# Reshaping a minibinder against a CRM domain

The target is a CRM domain-containing protein from Pseudomonadota.

Target sequence: MLDAKHRQALRGQAHALKPVVIIGAHGITDGVLAELEVAIHAHELVKVRLPQVSHDERDAMIKTLSTASHADVVGHIGRVLILYRPRPAAAPKR

Starting binder: SRAELEARAAKLRRLLRIARRKLRESERDFRRGKDPEQSRKFIRDYRRFIREPERELRAVERRLAQ

Co-folded model of the target and the binder:
């Protein structure tokens, strides 16, 4: 459900955010995934700071994080990944 | 089953433990003037997040007590 205009808006919103999940030298641990679940559920739009690794390793980490969190990849800026998972919307009454 | 209810309760307690820690951190940052706009947003987000897991955990605990 993430068209180009929505993706651009999310990138703009993410610009002022600070990373709330930081992945260190130990990589993607169960603790990191639990932290990510809380963060994405609470904020819907989050930044994750990735470690300095090869391009291929970074791409693999992005796929793992996106798959595990069931979030859309909005993009990344250097080592900062932007993920989006909206909470299910309750039908508004009016 | 009882085993499924206990596993669910453990998961909810873990999520709540993380969220409550993050809420306390955000409240501290706000009091210290550190990133006040983001701190205020995070406080609001974590308070909202916590409500549903707390409600579900109480329901699960009630069923476990039967």
């Amino acid at each position: 459900m993430l068209d180009a205009k929505h993706r651009q808006a999310l990138r703009g919103q993410a610009h002022a955010l600070k990373p709330v999940v930081i992945i260190g030298a130990h990589g993607i641990t169960d603790g990191v995934l639990a932290e990510l679940e809380v963060a994405i559920h609470a904020h819907e739009l989050v930044k994750v700071r990735l470690p300095q690794v090869s391009h291929d390793e970074r791409d693999a980490m992005i796929k793992t994080l996106s798959t595990a969190s069931h979030a859309d990849v909005v993009g990344h800026i250097g080592r900062v990944l932007i993920l989006y998972r909206p909470r299910p919307a309750a039908a508004p009454k009016r | 089953s009882r085993a499924e209810l206990e596993a669910r309760a453990a998961k909810l307690r873990r999520l709540l433990r993380i969220a409550r820690r993050k809420l306390r951190e955000s409240e501290r940052d706000f009091r210290r003037g550190k990133d006040p706009e983001q701190s205020r947003k995070f406080i609001r987000d974590y308070r909202r997040f916590i409500r549903e897991p707390e409600r579900e955990l109480r329901a699960v605990e009630r069923r476990l007590a039967q």

Every structure here is a computational prediction, and every outcome comes from scoring its interface rather than from measurement.

## The binder's second helix

Q: What does F42->Q do in the binder's second helix?

A: It is predicted to weaken binding. F42 rests against the target's V20 and H43, while glutamine keeps only H43. A polar amide is probably a poor substitute for a ring that covers valine.

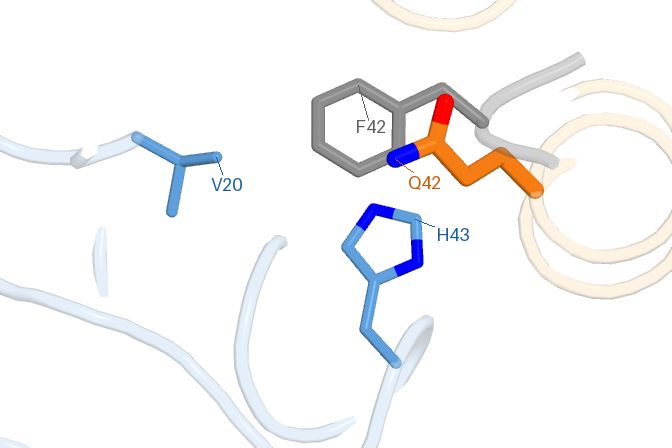
F42->Q beside target V20 and H43, with the old side chain gray, the new one orange and target residues blue. Only one of the repeated predictions is pictured each time, with dashes for its possible hydrogen bonds; the text goes by what most predictions agree on, which may be fewer bonds.

Q: How does D35->W/D45->M fare, changing a loop and the second helix together?

A: It is far inferior by the score. In the parent, the best design so far, D35 grazes target K18, and D45 lies against target A42 and H43, hydrogen-bonding to the histidine. The variant cannot be placed reliably on the target. Losing that bond could matter, but so could the bulky tryptophan.

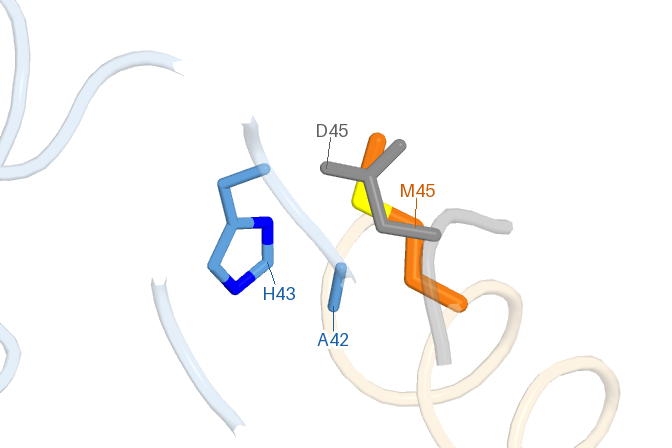
D45->M with target A42 and H43.

Q: What about adding a hydroxyl to the second helix with F49->Y?

A: This replacement is predicted to strengthen binding, and it joins the parent. F49 contacts only target H41, whereas tyrosine also meets V38 and A42. Binder L15 picks up target A34 as well. The ring seems to settle more fully against the target helix.

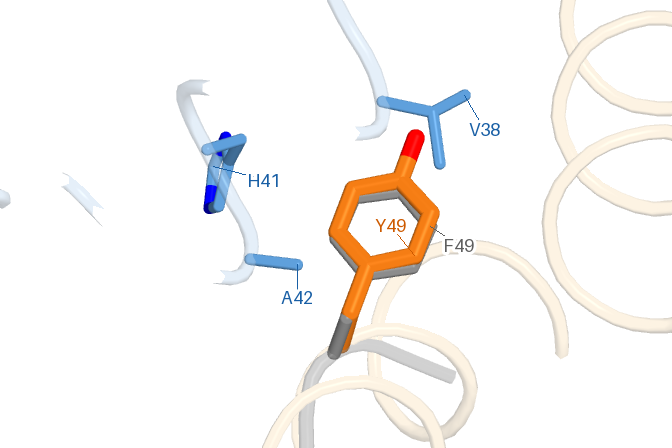
F49->Y with target V38, H41 and A42.

Q: One turn along, what follows from P53->H?

A: The variant is superior by the score and becomes the parent. Proline has no steady partner, while histidine leans on target H41. Removing a proline may also help the helix hold its shape.

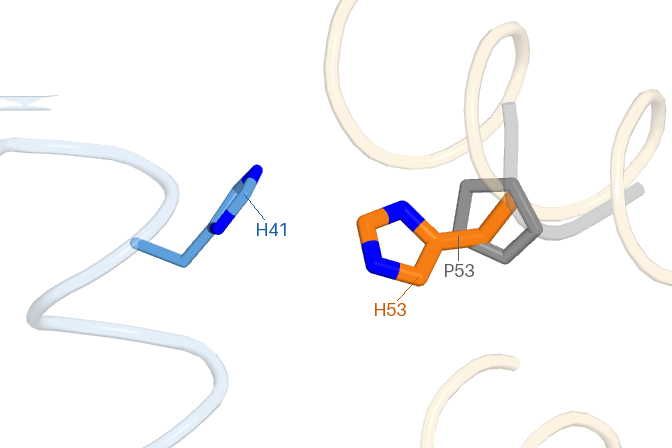
P53->H with target H41.

Q: Does A59->D, farther down this helix, make a difference?

A: Predicted binding is about the same, so the parent stays. Neither side chain makes lasting contact with the target, which likely explains why the charge is tolerated.

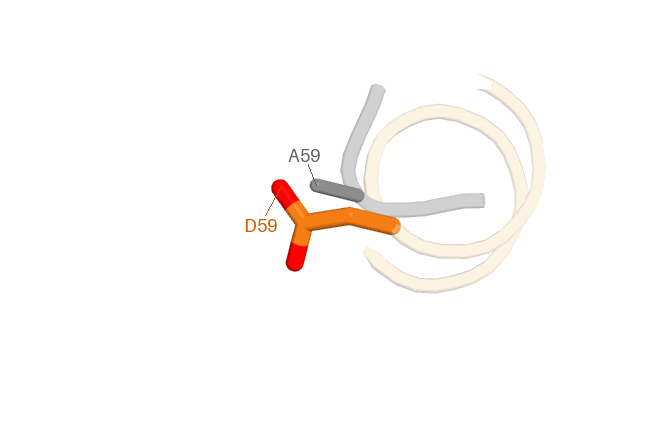
A59->D, with no target residue near enough to draw.

Q: And trimming a side chain on the same helix with E52->A?

A: The score is essentially level, and the replacement is left behind. E52 only brushes target H41, and alanine has no steady contact. Binder H53 also loses its hold on H41 at no evident cost, hinting that the benefit of P53->H may owe more to removing proline.

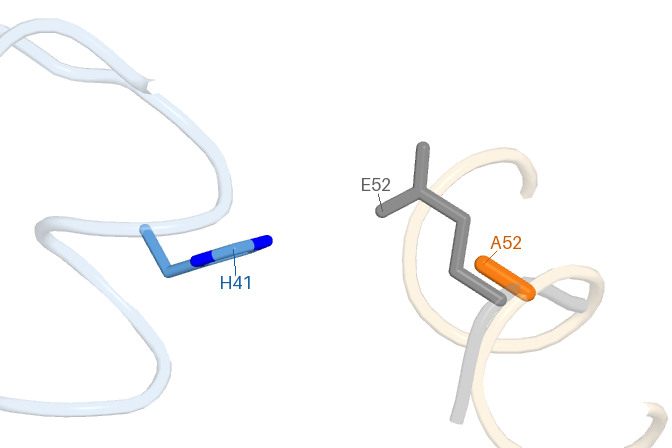
E52->A with target H41.

## Around the target's loop and E35

Q: What happens with R21->K/F42->W, one replacement in each helix?

A: The pair is expected to bind about as well as the parent and is not kept. Lysine gives up R21's salt bridge to target E35. Tryptophan retains F42's contacts with target V20 and H43 and adds K18. A loss and a gain may cancel, or both may be minor.

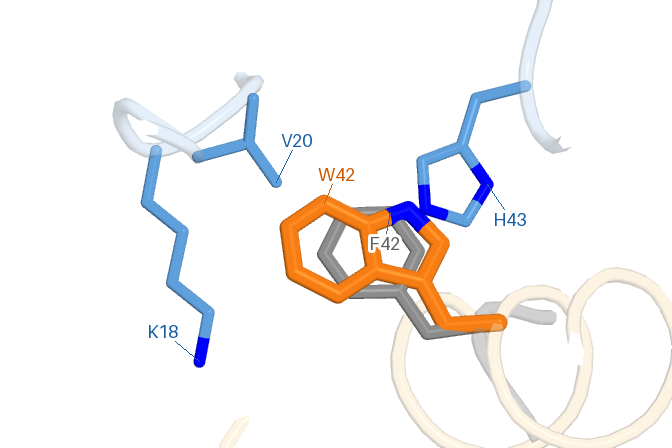
F42->W with target K18, V20 and H43.

Q: What if R21->E reverses the charge at that first-helix position?

A: Predicted binding hardly moves, and R21 stays. The salt bridge to target E35 disappears, and glutamate finds no steady partner. That bridge appears dispensable, perhaps because binder K22 also pairs with E35.

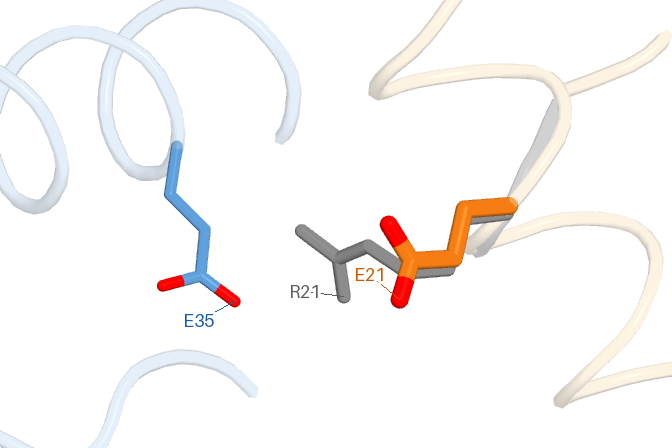
R21->E with target E35.

Q: How does the second helix take Q38->D?

A: The result is expected to be a weaker binder. Q38 lies along target L17 and K18 and hydrogen-bonds to the K18 backbone. Aspartate merely skims target A16 and K18, though binder F42 gains contact with K18. Shorter and lacking an amide donor, aspartate probably cannot grip the loop in the same way.

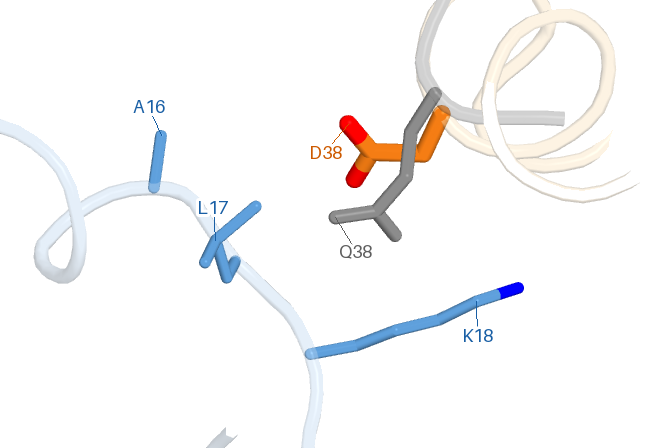
Q38->D with target A16, L17 and K18.

## The binder's first helix

Q: What is the effect of R14->K, which preserves the charge?

A: It roughly ties the parent by the score and is not adopted. Arginine lightly touches target D30, G31 and A34, and lysine does the same with D30 and A34. Binder R48 gains contact with target R87. Position 14 seems too peripheral for this exchange to matter.

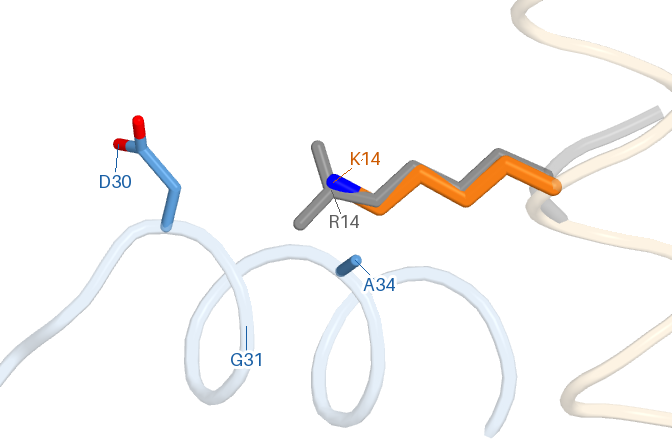
R14->K with target D30, G31 and A34.

Q: Where does I18->L/R48->Q, spanning both helices, leave the design?

A: It is predicted to weaken binding greatly. Leucine meets the same target residues as isoleucine: A34, E35 and V38. Glutamine removes a positive charge near target R87 and only grazes that residue. These contacts do not explain the drop, and neither replacement is tested alone.

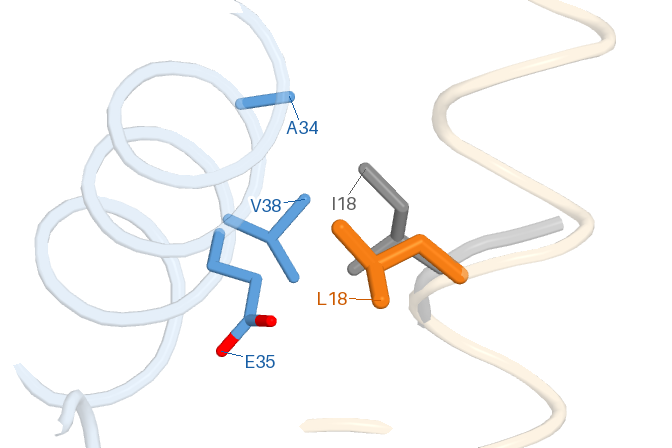
I18->L with target A34, E35 and V38.

Q: What comes of a longer first-helix side chain, A19->M?

A: A much weaker binder is expected. Alanine just reaches target V38, and with methionine no dependable bound arrangement emerges. There may be too little room here for a long side chain.

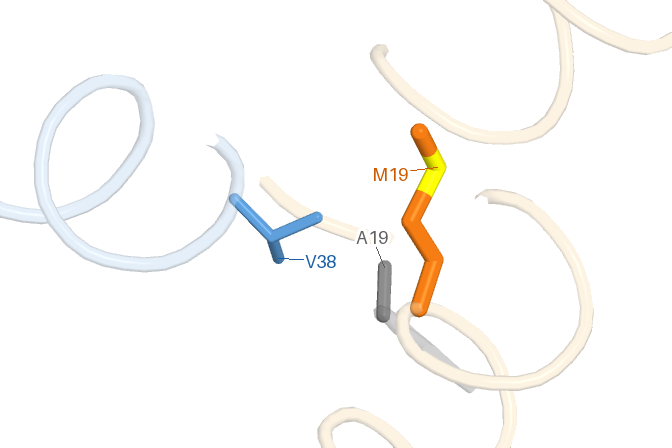
A19->M with target V38.

## Facing the target's helix and neighboring loops

Q: How does R21->L/D45->E compare with the parent?

A: It is inferior by the score. Leucine drops the salt bridge to target E35. Glutamate keeps D45's contact and hydrogen bond with target H43 but loses A42, while binder R48 gains contact with target R87. Since position 21 tolerates other replacements, the longer acid is the likelier cause, though this step does not isolate it.

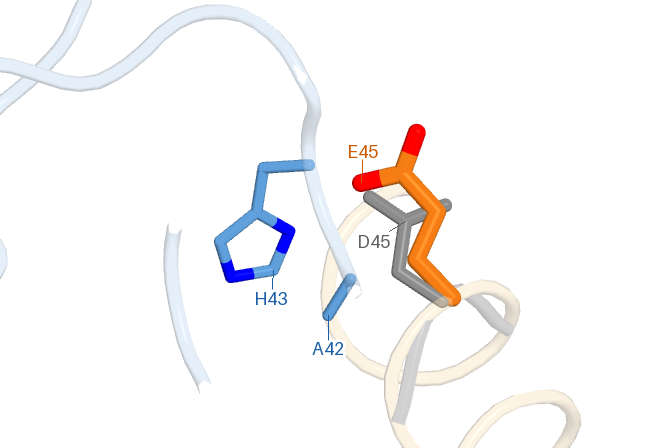
D45->E with target A42 and H43.

Q: What does a ring do at binder position 38, with Q38->H?

A: Binding is predicted to weaken. Histidine stays against target L17 but loses both the K18 contact and its backbone hydrogen bond. Binder R48 again meets target R87. As with aspartate, the result suggests that glutamine's reach and amide suit this loop.

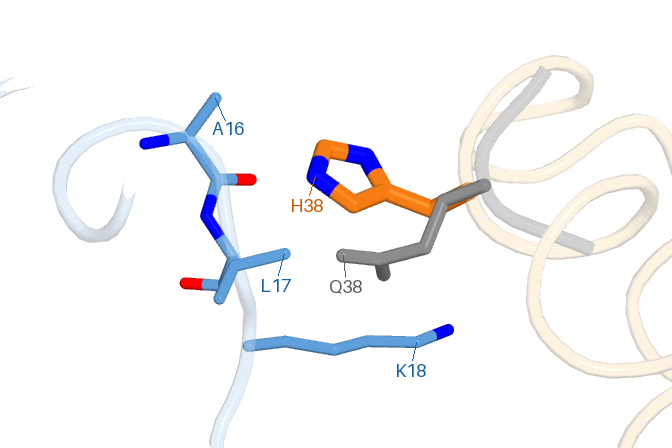
Q38->H with target A16, L17 and K18.

Q: What about Y49->K/E52->A, on neighboring turns of the second helix?

A: This pair is far inferior by the score. The parent's Y49 covers target V38, H41 and A42, and its E52 brushes H41, but the variant's placement is uncertain. Because E52->A alone changes little, the likely cause is trading the aromatic ring for a charged chain.

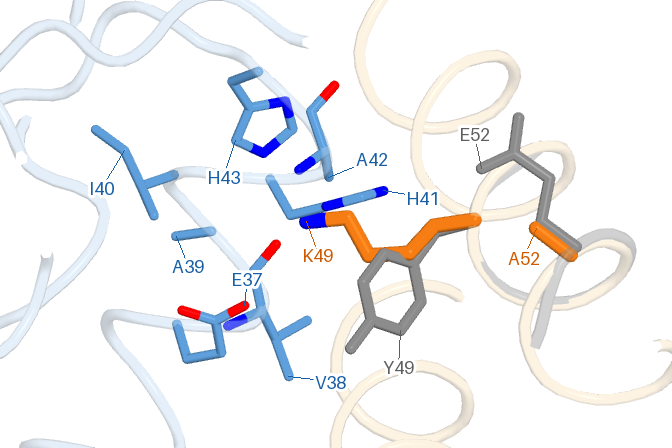
Y49->K/E52->A overlaid on the parent's pose, with target residues E37 through H43.

Q: And Y49->R on its own?

A: It is predicted to weaken binding sharply. Tyrosine's fit against target V38, H41 and A42 gives way to a complex with no reliable arrangement. Arginine, like lysine, presumably brings a flexible, positive side chain to a largely nonpolar patch better served by a ring.

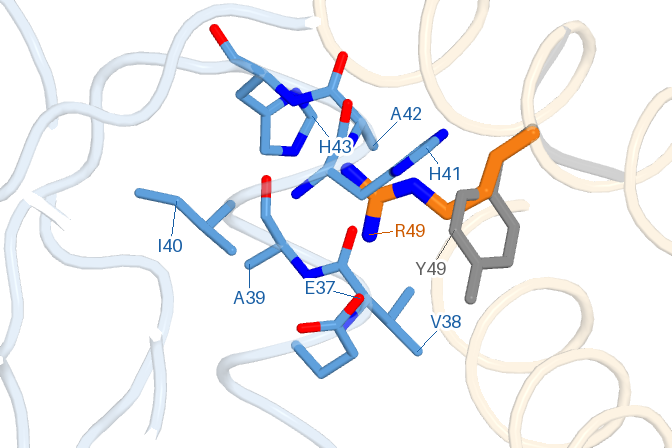
Y49->R overlaid on the parent's pose, with target residues E37 through H43.

Q: What results from L15->Y/F42->W, enlarging a side chain on each helix?

A: The variant is expected to be a stronger binder, and both replacements are kept. L15 contacts target V38, while tyrosine extends to A34 and E37 too. Tryptophan again adds target K18 to V20 and H43. The earlier neutral step containing F42->W points toward Y15 as a contributor, but neither replacement is tested alone, so the gain belongs to the pair.

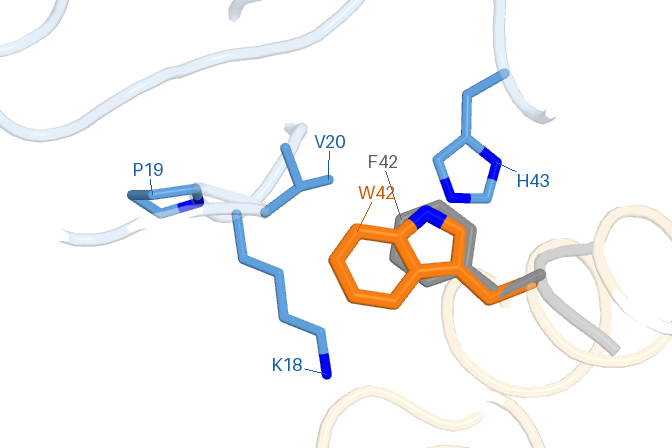
F42->W with target K18, P19, V20 and H43.

## The whole interface

The best design carries L15->Y/F42->W/F49->Y/P53->H. It is far superior to the start by the score, and its interface is predicted with confidence.

Final binder: SRAELEARAAKLRRYLRIARRKLRESERDFRRGKDPEQSRKWIRDYRRYIREHERELRAVERRLAQ

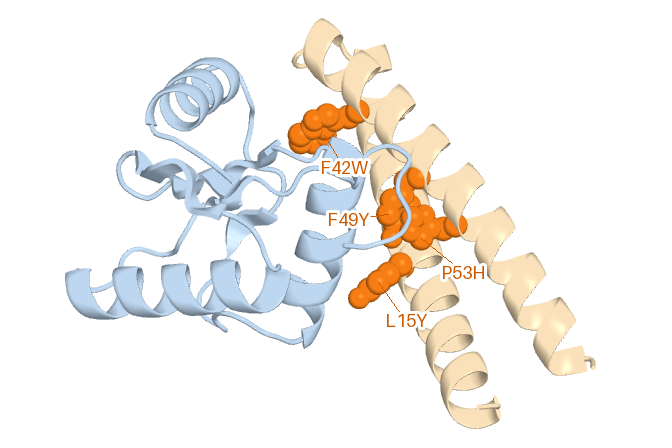
The final complex, with the target pale blue, the binder pale orange and side chains that differ from the start as orange spheres.

The predictions favor broad aromatic and nonpolar coverage of the target helix from A34 to H43. Binder Y15 and I18 cover the area around target V38, Y49 spans V38, H41 and A42, and histidine is preferred to proline at binder position 53. Binder D45 and Y46 both hydrogen-bond to target H43, although Y46 is never varied. Along the target loop from L17 to V20, the favored binder residues are glutamine at 38 and an aromatic ring at 42.

Binder K22 and D29 form modelled salt bridges with target E35 and K18, respectively, but their importance is untested. Binder positions 14, 21, 52 and 59 tolerate the single replacements tried.

The predictions argue against a positive side chain at binder position 49, bulk at 19, glutamine at 42, and aspartate or histidine at 38. They also favor leaving binder I18, D35, D45 and R48 alone, though that evidence comes only from paired replacements.